The target was a phage tail collar domain-containing protein from Enterobacterales, possibly a single domain of the full protein. The starting design was a helical minibinder of 89 residues.

Target sequence: MGEGSALPVGVPVPWPTATPPAGWLKCDGRTFTKEQYPVLARVYPTLRLPDLRGEFIRGWDDGRGVDAGRQLLSSQGDAIRNIEGFADGGIGMSFDAIRGAFYDAGTRSARMPNNTTTIDKTDDLGFDASRVVPTANENRPRNIAFNYIVRAA

Starting binder sequence: DFEEEYELYKEAYNILKSMVEADINLKDALEDIENTIDNIDDFLKEIKEELKSGSSGNKKELKKIIKKMKRIRKKLKKYKRKAKKKLSQ

The predicted pose of the binder on its target:
């Protein structure tokens, strides 16, 4: 009987250090052989563990409709819901105040409809979420990183 | 149970098919297809041995599973060729 053998072979679990215990493998996209790990090979018939480094595991949709058509073990990049905006300004208008994620992106020249010369410039509006919220190269919740490992034998 | 194992191979096939069709990780997909085909061959040997020595009560189901597994193997061989063609382009 193996140590803590209540878990099935091949179930990914969090492990708090870099080196798995003897008999366990990191879920780092590695291949293995059926000769080494015959029971694991029945759980993962491709003989490849998923690469869970940097991943969040989510519940499989399985027809619920939250993540429709999602295949087990497929990867999915980060995303946010759409952010839309609209601005409609006239010639010669400027903003009295700009706050939050919006910023003054500069000025531009505009030709007045009843004038043959360039007169008043209008301010350009910029948007930069980093002015009001933390940003990064991808969307993520707050987290603590664990190594994901599987019992191989 | 052989039916549960069949379902795992069916899911593996679906993943590999999707990877090849979408041009995602084609080198890994090809390697994984080849390994899955080899694994299916071993599974077929195991279930055929069970059929030879097994109880009369499950022979019909074992033959059905063999047929379904051979079908998956054939489809995987199709996608093996498709992946090789895409990698050579």
């Amino acid at each position: 009987m193996g140590e803590g053998s209540a878990l099935p072979v091949g179930v990914p679990v969090p492990w708090p250090t870099a080196t798995p215990p003897a008999g366990w493998l990191k879920c780092d996209g590695r291949t293995f052989t059926k000769e080494q790990y015959p029971v694991l090979a029945r759980v993962y018939p491709t003989l490849r563990l998923p690469d869970l480094r940097g991943e969040f595991i989510r519940g499989w949709d399985d027809g619920r409709g939250v993540d429709a058509g999602r295949q087990l073990l497929s990867s999915q990049g980060d995303a946010i819901r759409n952010i839309e905006g609209f601005a409609d300004g006239g010639i010669g208008m400027s903003f009295d105040a700009i706050r939050g994620a919006f910023y003054d992106a500069g000025t531009r020249s505009a030709r007045m409809p009843n004038n043959t010369t360039t007169i008043d410039k209008t301010d350009d509006l910029g948007f930069d979420a980093s002015r009001v919220v933390p940003t990064a190269n991808e969307n993520r919740p707050r987290n603590i990183a664990f190594n994901y490992i599987v019992r191989a034998a | 149970d052989f039916e549960e194992e069949y379902e795992l191979y069916k899911e593996a096939y679906n993943i590999l098919k999707s990877m090849v069709e979408a041009d995602i990780n084609l080198k890994d997909a090809l390697e994984d297809i080849e390994n899955t085909i080899d694994n299916i061959d071993d599974f077929l040997k195991e279930i055929k041995e069970e059929l030879k020595s097994g109880s009369s009560g499950n022979k019909k189901e074992l033959k059905k599973i063999i047929k379904k597994m051979k079908r998956i193997r054939k489809k995987l061989k199709k996608y093996k060729r498709k992946a090789k063609k895409k990698l050579s382009q």

The site on the target consisted mostly of loops, which contributed Thr31, Lys34, Pro45 through Arg48, Trp60, and Gln71 through Ser75, together with the helical residues Ala41, Arg42 and Val43. The binder faced this surface with its first two helices. Each trial made one mutation in the baseline, meaning the best design up to that point. All structures and binding effects described here were predicted by computation, not measured.

## Trial 1: Asp42Glu

Asp42, in helix 2 of the binder, formed a salt bridge with the target's Lys34. Asp42Glu kept the negative charge and lengthened the side chain by one methylene group. Predicted binding was much weaker, and the mutation was discarded. The variant could not be placed on the target with confidence, so its contacts were unknown. The salt bridge may have depended on the shorter reach of aspartate.

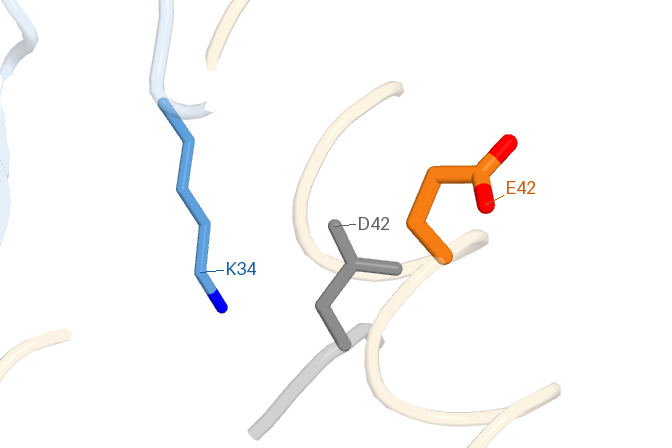
Asp42Glu beside the target's Lys34, with the old side chain in gray, the new one in orange and target residues in blue. Dashes in these pictures mark polar contacts in a single prediction; the text counts only contacts that most of the models share.

## Trial 2: Leu8Gln

Leu8Gln put a polar amide in helix 1, where the binder's leucine lightly touched the target's Arg42, Val43 and Pro45. The variant was a poorer predicted binder and was dropped. Glutamine grazed the same three residues, so the difference probably lay in its chemistry: valine and proline side chains offer an amide no hydrogen bonds to replace those it makes with water.

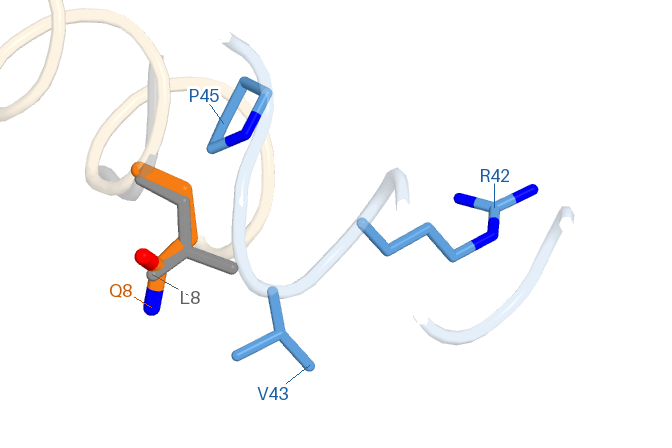
Leu8Gln with the target's Arg42, Val43 and Pro45.

## Trial 3: Ile24Arg

Ile24 lay in a binder loop and had no consistent contact with the target. Ile24Arg exchanged this hydrophobic residue for a long, positively charged one. The design was superior by the score and became the baseline. Arginine made no consistent contact either, so the interface did not explain the gain. An effect on the binder's own loop was one possibility.

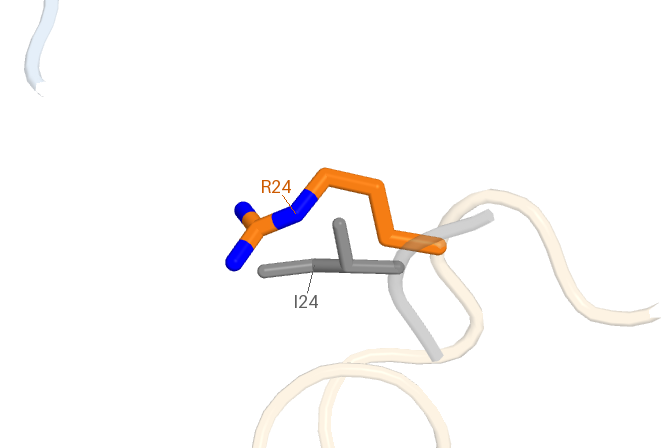
Ile24Arg, with no target residue near enough to be shown.

## Trial 4: Glu11His

In helix 1, the binder's Glu11 rested against the target's Leu72. Glu11His replaced its carboxylate with an aromatic ring. The mutation was predicted to stabilize the complex and was carried forward. Histidine kept the contact with Leu72 and added one with the target's Trp60. A flat, largely uncharged ring probably suited these two hydrophobic side chains better than an acid did.

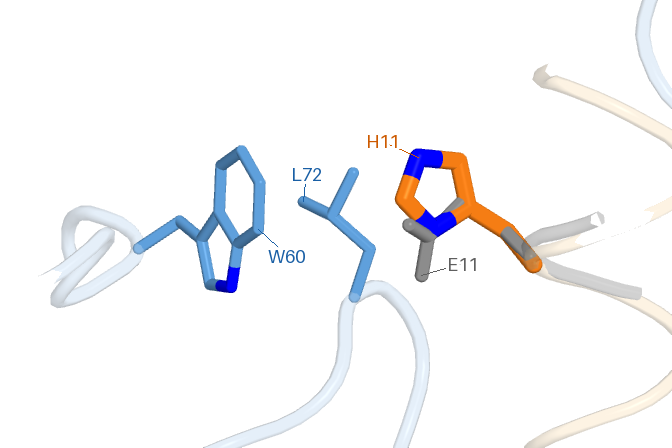
Glu11His with the target's Trp60 and Leu72.

## Trial 5: Asp28Gln

Asp28, in binder helix 2, lay against the target's Arg48 and formed a salt bridge with it. Asp28Gln substituted a longer, neutral side chain. Predicted binding was essentially unchanged, and the baseline kept aspartate. Glutamine still packed against Arg48 but lost the ionic pairing. The loss may have been tolerated because the binder's Glu31 and Asp32 also supplied negative charge to that arginine.

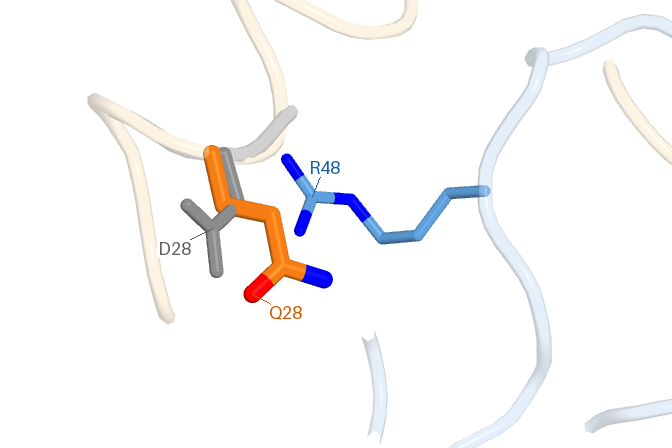
Asp28Gln next to the target's Arg48.

## Trial 6: His11Phe

His11Phe replaced the binder's imidazole ring, which contacted the target's Trp60 and Leu72, with a wholly nonpolar one. The two designs were about equal by the score, so histidine stayed. Phenylalanine touched the same pair of residues. Elsewhere, the binder's Asn14 gained a hydrogen bond to the target's Gln71, and its Asn39 gained a contact with the target's Leu47, without a net benefit. The tie suggested that a ring mattered more at position 11 than the nitrogen atoms of histidine did.

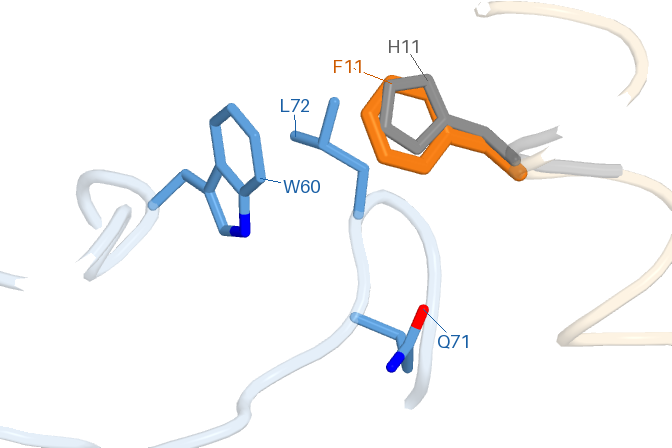
His11Phe with the target's Trp60, Gln71 and Leu72.

## Trial 7: Glu5Phe

Near the start of helix 1, the binder's Glu5 made a salt bridge with the target's Arg42. Glu5Phe put a bulky aromatic group in its place. This design was predicted to bind worse and was set aside. Phenylalanine lay against Arg42, but the salt bridge was gone, and the binder's Leu8 lost its packing against the target's Val43 and Pro45. Although aromatic rings can interact favorably with arginine, the new contact apparently did not repay these two losses.

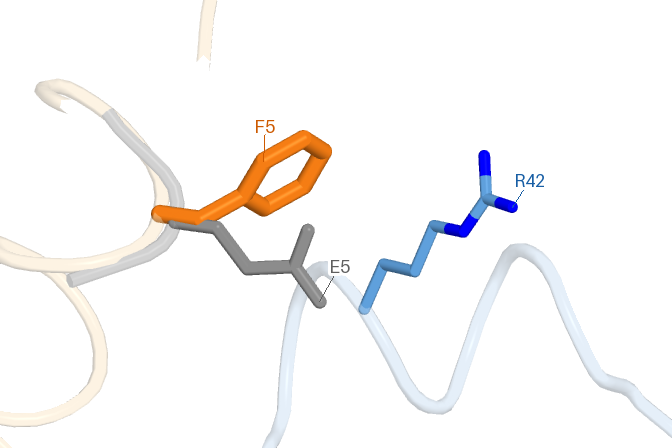
Glu5Phe beside the target's Arg42.

## Trial 8: Leu8Glu

In the current baseline, the binder's Leu8 was packed against the target's Val43 and Pro45. Leu8Glu introduced a negative charge there. The mutation was predicted to destabilize the complex greatly and was rejected. Glutamate only brushed Arg42, Val43 and Pro45, forming no salt bridge with the arginine, while the binder's Asn39 picked up a contact with the target's Leu47. Together with Leu8Gln, this result pointed to a need for a hydrophobic side chain. An unpaired charge is likely to be even costlier than an amide to withdraw from water.

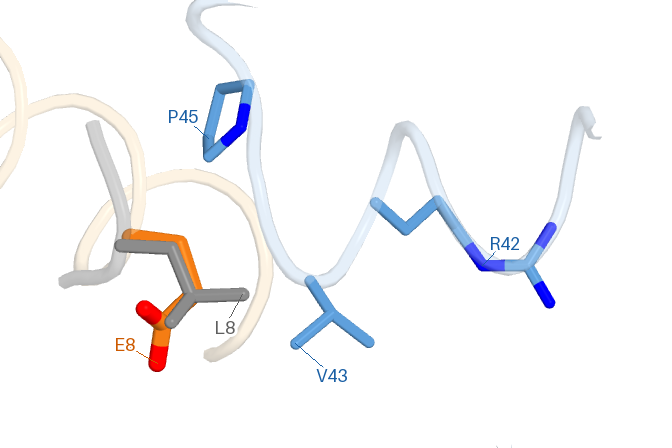
Leu8Glu with the target's Arg42, Val43 and Pro45.

## Trial 9: Glu31Gln

Glu31, in helix 2, was another of the binder's salt-bridge partners for the target's Arg48. Glu31Gln removed the charge while preserving the shape. The variant was predicted to bind about as well as the baseline and was not adopted. Glutamine made a hydrogen bond to Arg48 in place of the salt bridge. With Asp28 and Asp32 still present on the binder, a neutral polar partner seemed sufficient.

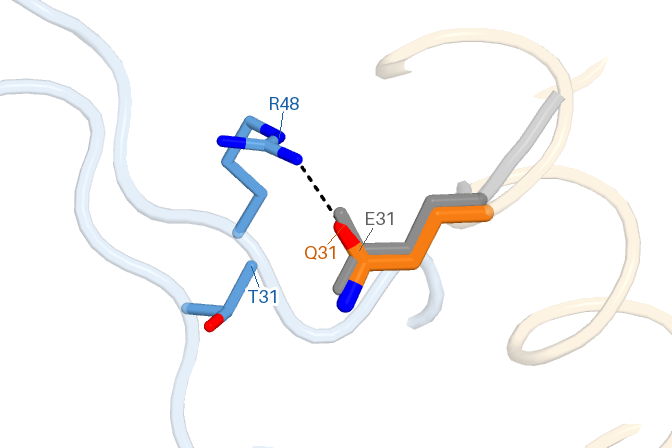
Glu31Gln with the target's Thr31 and Arg48.

## Trial 10: Ala12Met

The small Ala12 of binder helix 1 made only slight contact with the target's Pro45 and Thr46. Ala12Met extended it into a long, flexible hydrophobic side chain. The result was far inferior by the score, and alanine was retained. Methionine packed against the target's Pro45 and Leu73. The binder's Asn35 gained contact with the target's Thr46 and a hydrogen bond to its backbone, while the binder's Ile15 lost contact with the target's Ser74. These shifts suggested that the extra bulk changed how the helices sat, so that added contacts came at the expense of overall fit.

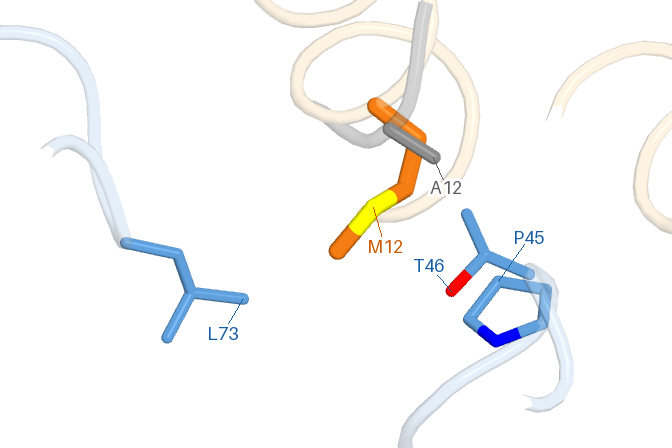
Ala12Met with the target's Pro45, Thr46 and Leu73.

## Trial 11: Leu16Phe

Leu16Phe enlarged a hydrophobic residue in binder helix 1 that only grazed the target's Thr46. The variant was a much poorer predicted binder and was discarded. No reliable bound arrangement emerged, which left the cause uncertain. The rigid ring may have been too large for the space at the interface or between the binder's own helices.

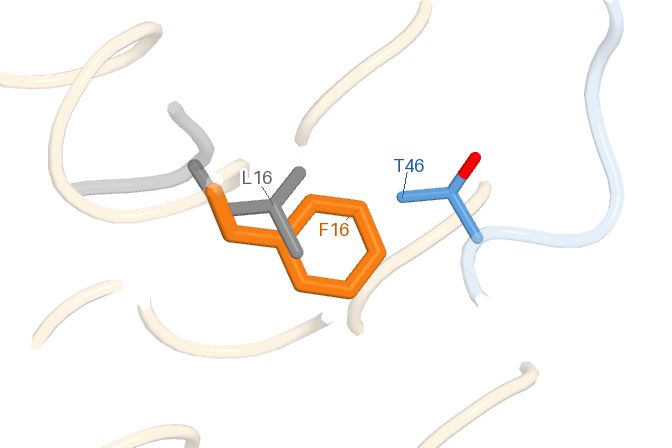
Leu16Phe near the target's Thr46.

## Trial 12: Ile15Arg

Ile15, in binder helix 1, packed against the target's Ser74. Ile15Arg replaced the branched hydrocarbon with a longer chain ending in a guanidinium group. Predicted binding was stronger, and the variant became the baseline. Arginine kept the contact with Ser74, packed against Leu73 as well, and formed a hydrogen bond to the backbone of Leu72. It probably suited this target loop because it combined a nonpolar stem for packing with a tip that could donate hydrogen bonds, which isoleucine lacked.

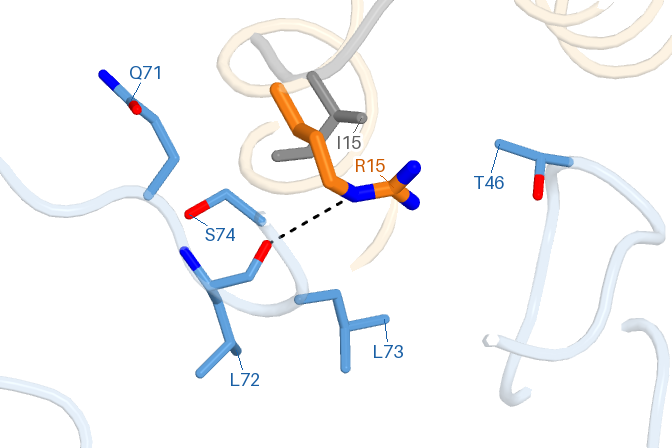
Ile15Arg with the target's Thr46, Gln71, Leu72, Leu73 and Ser74.

## Trial 13: Lys77Val

Lys77 belonged to helix 3 of the binder and had no regular contact with the target. Lys77Val removed a positive charge and introduced a small, branched side chain. The mutation had little effect on the predicted stability of the complex and was not kept. Valine also stayed clear of the target, consistent with a position that played little part in recognition.

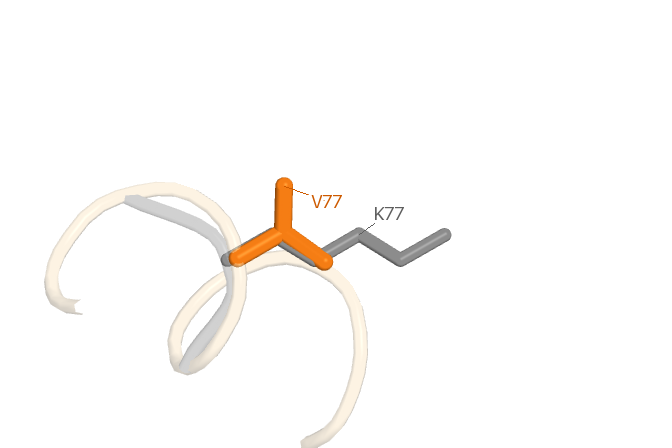
Lys77Val, with no target residue close enough to appear.

## Trial 14: Asp28Glu

Asp28Glu lengthened the binder acid that both packed against the target's Arg48 and paired with its charge. The variant was a comparable predicted binder, and the baseline stood. Glutamate preserved both interactions. Since glutamine had also been tolerated, position 28 appeared to demand neither an exact length nor a charge. This contrasted with binder position 42, where the same substitution had been very costly.

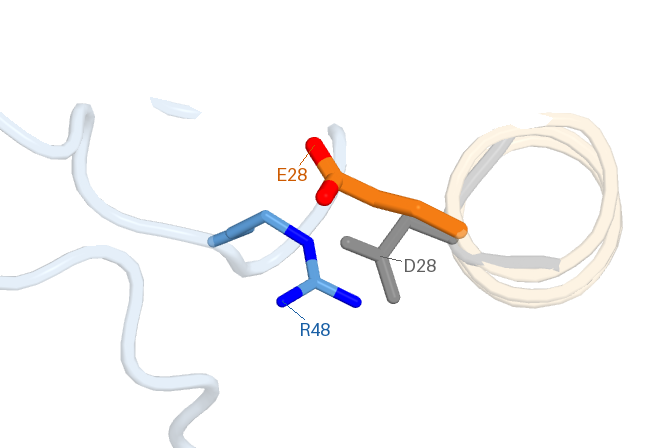
Asp28Glu next to the target's Arg48.

## Trial 15: Asn39Phe

The binder's Asn39, in helix 2, formed hydrogen bonds with the target's Lys34 and with the backbone of its Pro45. Asn39Phe replaced the small amide with a large nonpolar ring. The design was predicted to bind far worse and was dropped. Its position on the target was too uncertain for contacts to be assigned. A phenylalanine side chain can make neither hydrogen bond, and its bulk may also have crowded the site.

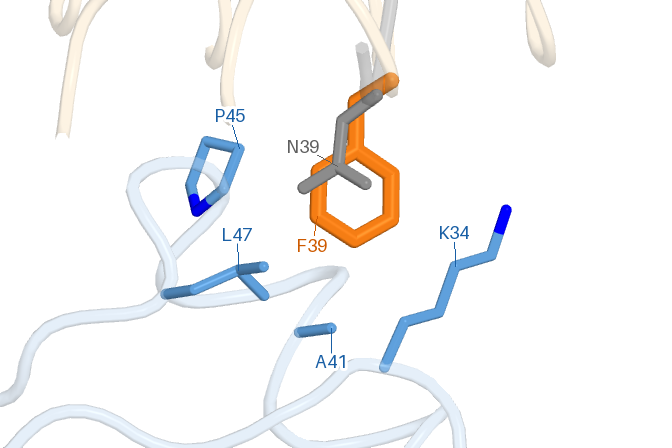
Asn39Phe with the target's Lys34, Ala41, Pro45 and Leu47.

## Trial 16: Asp38Met

Asp38, also in binder helix 2, had only a glancing contact with the target's Lys34. Asp38Met exchanged the acid for a hydrophobic side chain. Predicted binding stayed about the same, and aspartate was retained. Methionine brushed the target's Leu47 instead. One marginal contact had replaced another, suggesting that the position lay at the edge of the interface.

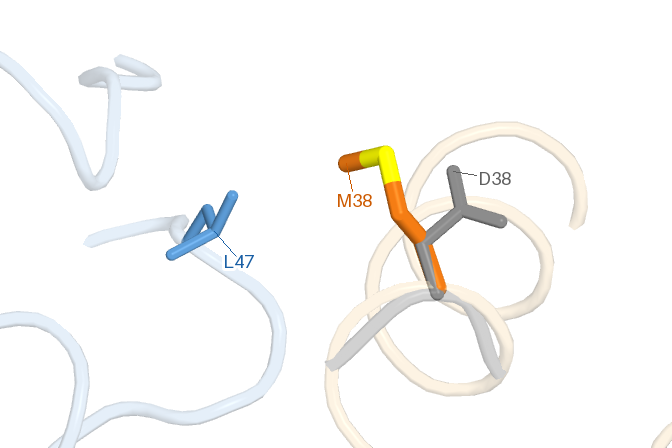
Asp38Met near the target's Leu47.

## The resulting design

The best design overall was Glu11His/Ile15Arg/Ile24Arg, the baseline established in trial 12. It was a far better predicted binder than the starting design, and its interface was modelled with confidence.

Final binder sequence: DFEEEYELYKHAYNRLKSMVEADRNLKDALEDIENTIDNIDDFLKEIKEELKSGSSGNKKELKKIIKKMKRIRKKLKKYKRKAKKKLSQ

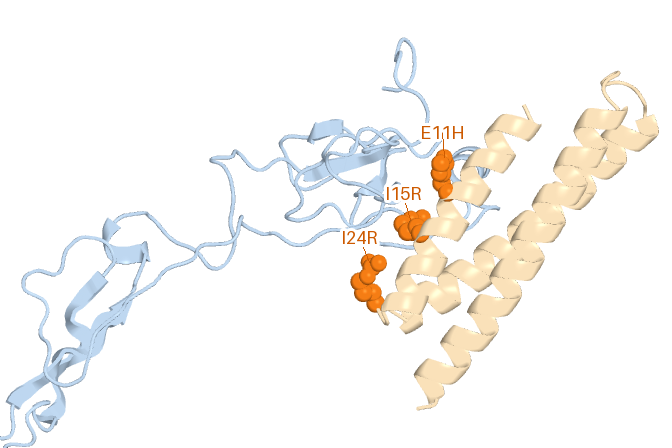
The whole final complex, with the target in pale blue, the binder in pale orange and the side chains that differ from the start as orange spheres.

## What the target asked of a binder

Along binder helix 1, the predictions favored an acid at position 5 to pair with the target's Arg42, and hydrophobic leucine at position 8 against Val43 and Pro45. Position 11 did best with a ring, histidine or phenylalanine, against Trp60 and Leu72. Arginine was preferred over isoleucine at position 15, where it reached the backbone of the target loop running from Leu72 to Ser74. In the adjoining binder loop, Arg24 was favored for reasons the contacts did not reveal.

Along helix 2, the predictions favored the short polar side chains of Asn39 and Asp42, which both engaged the target's Lys34, with Asn39 also bonding to the backbone of Pro45. Binder residues Asp28, Glu31 and Asp32 surrounded the target's Arg48, and either of the first two could become glutamine on its own at little predicted cost. The binder's Tyr9, Asp32, Asn35 and Glu46 also contacted the target but were never varied, so their requirements remained untested.

The changes to avoid, according to the predictions, were polar or acidic residues at binder position 8, loss of the acid at position 5 to an aromatic ring, and larger side chains at positions 12, 16, 39 and 42, where even one extra methylene on Asp42 was poorly tolerated.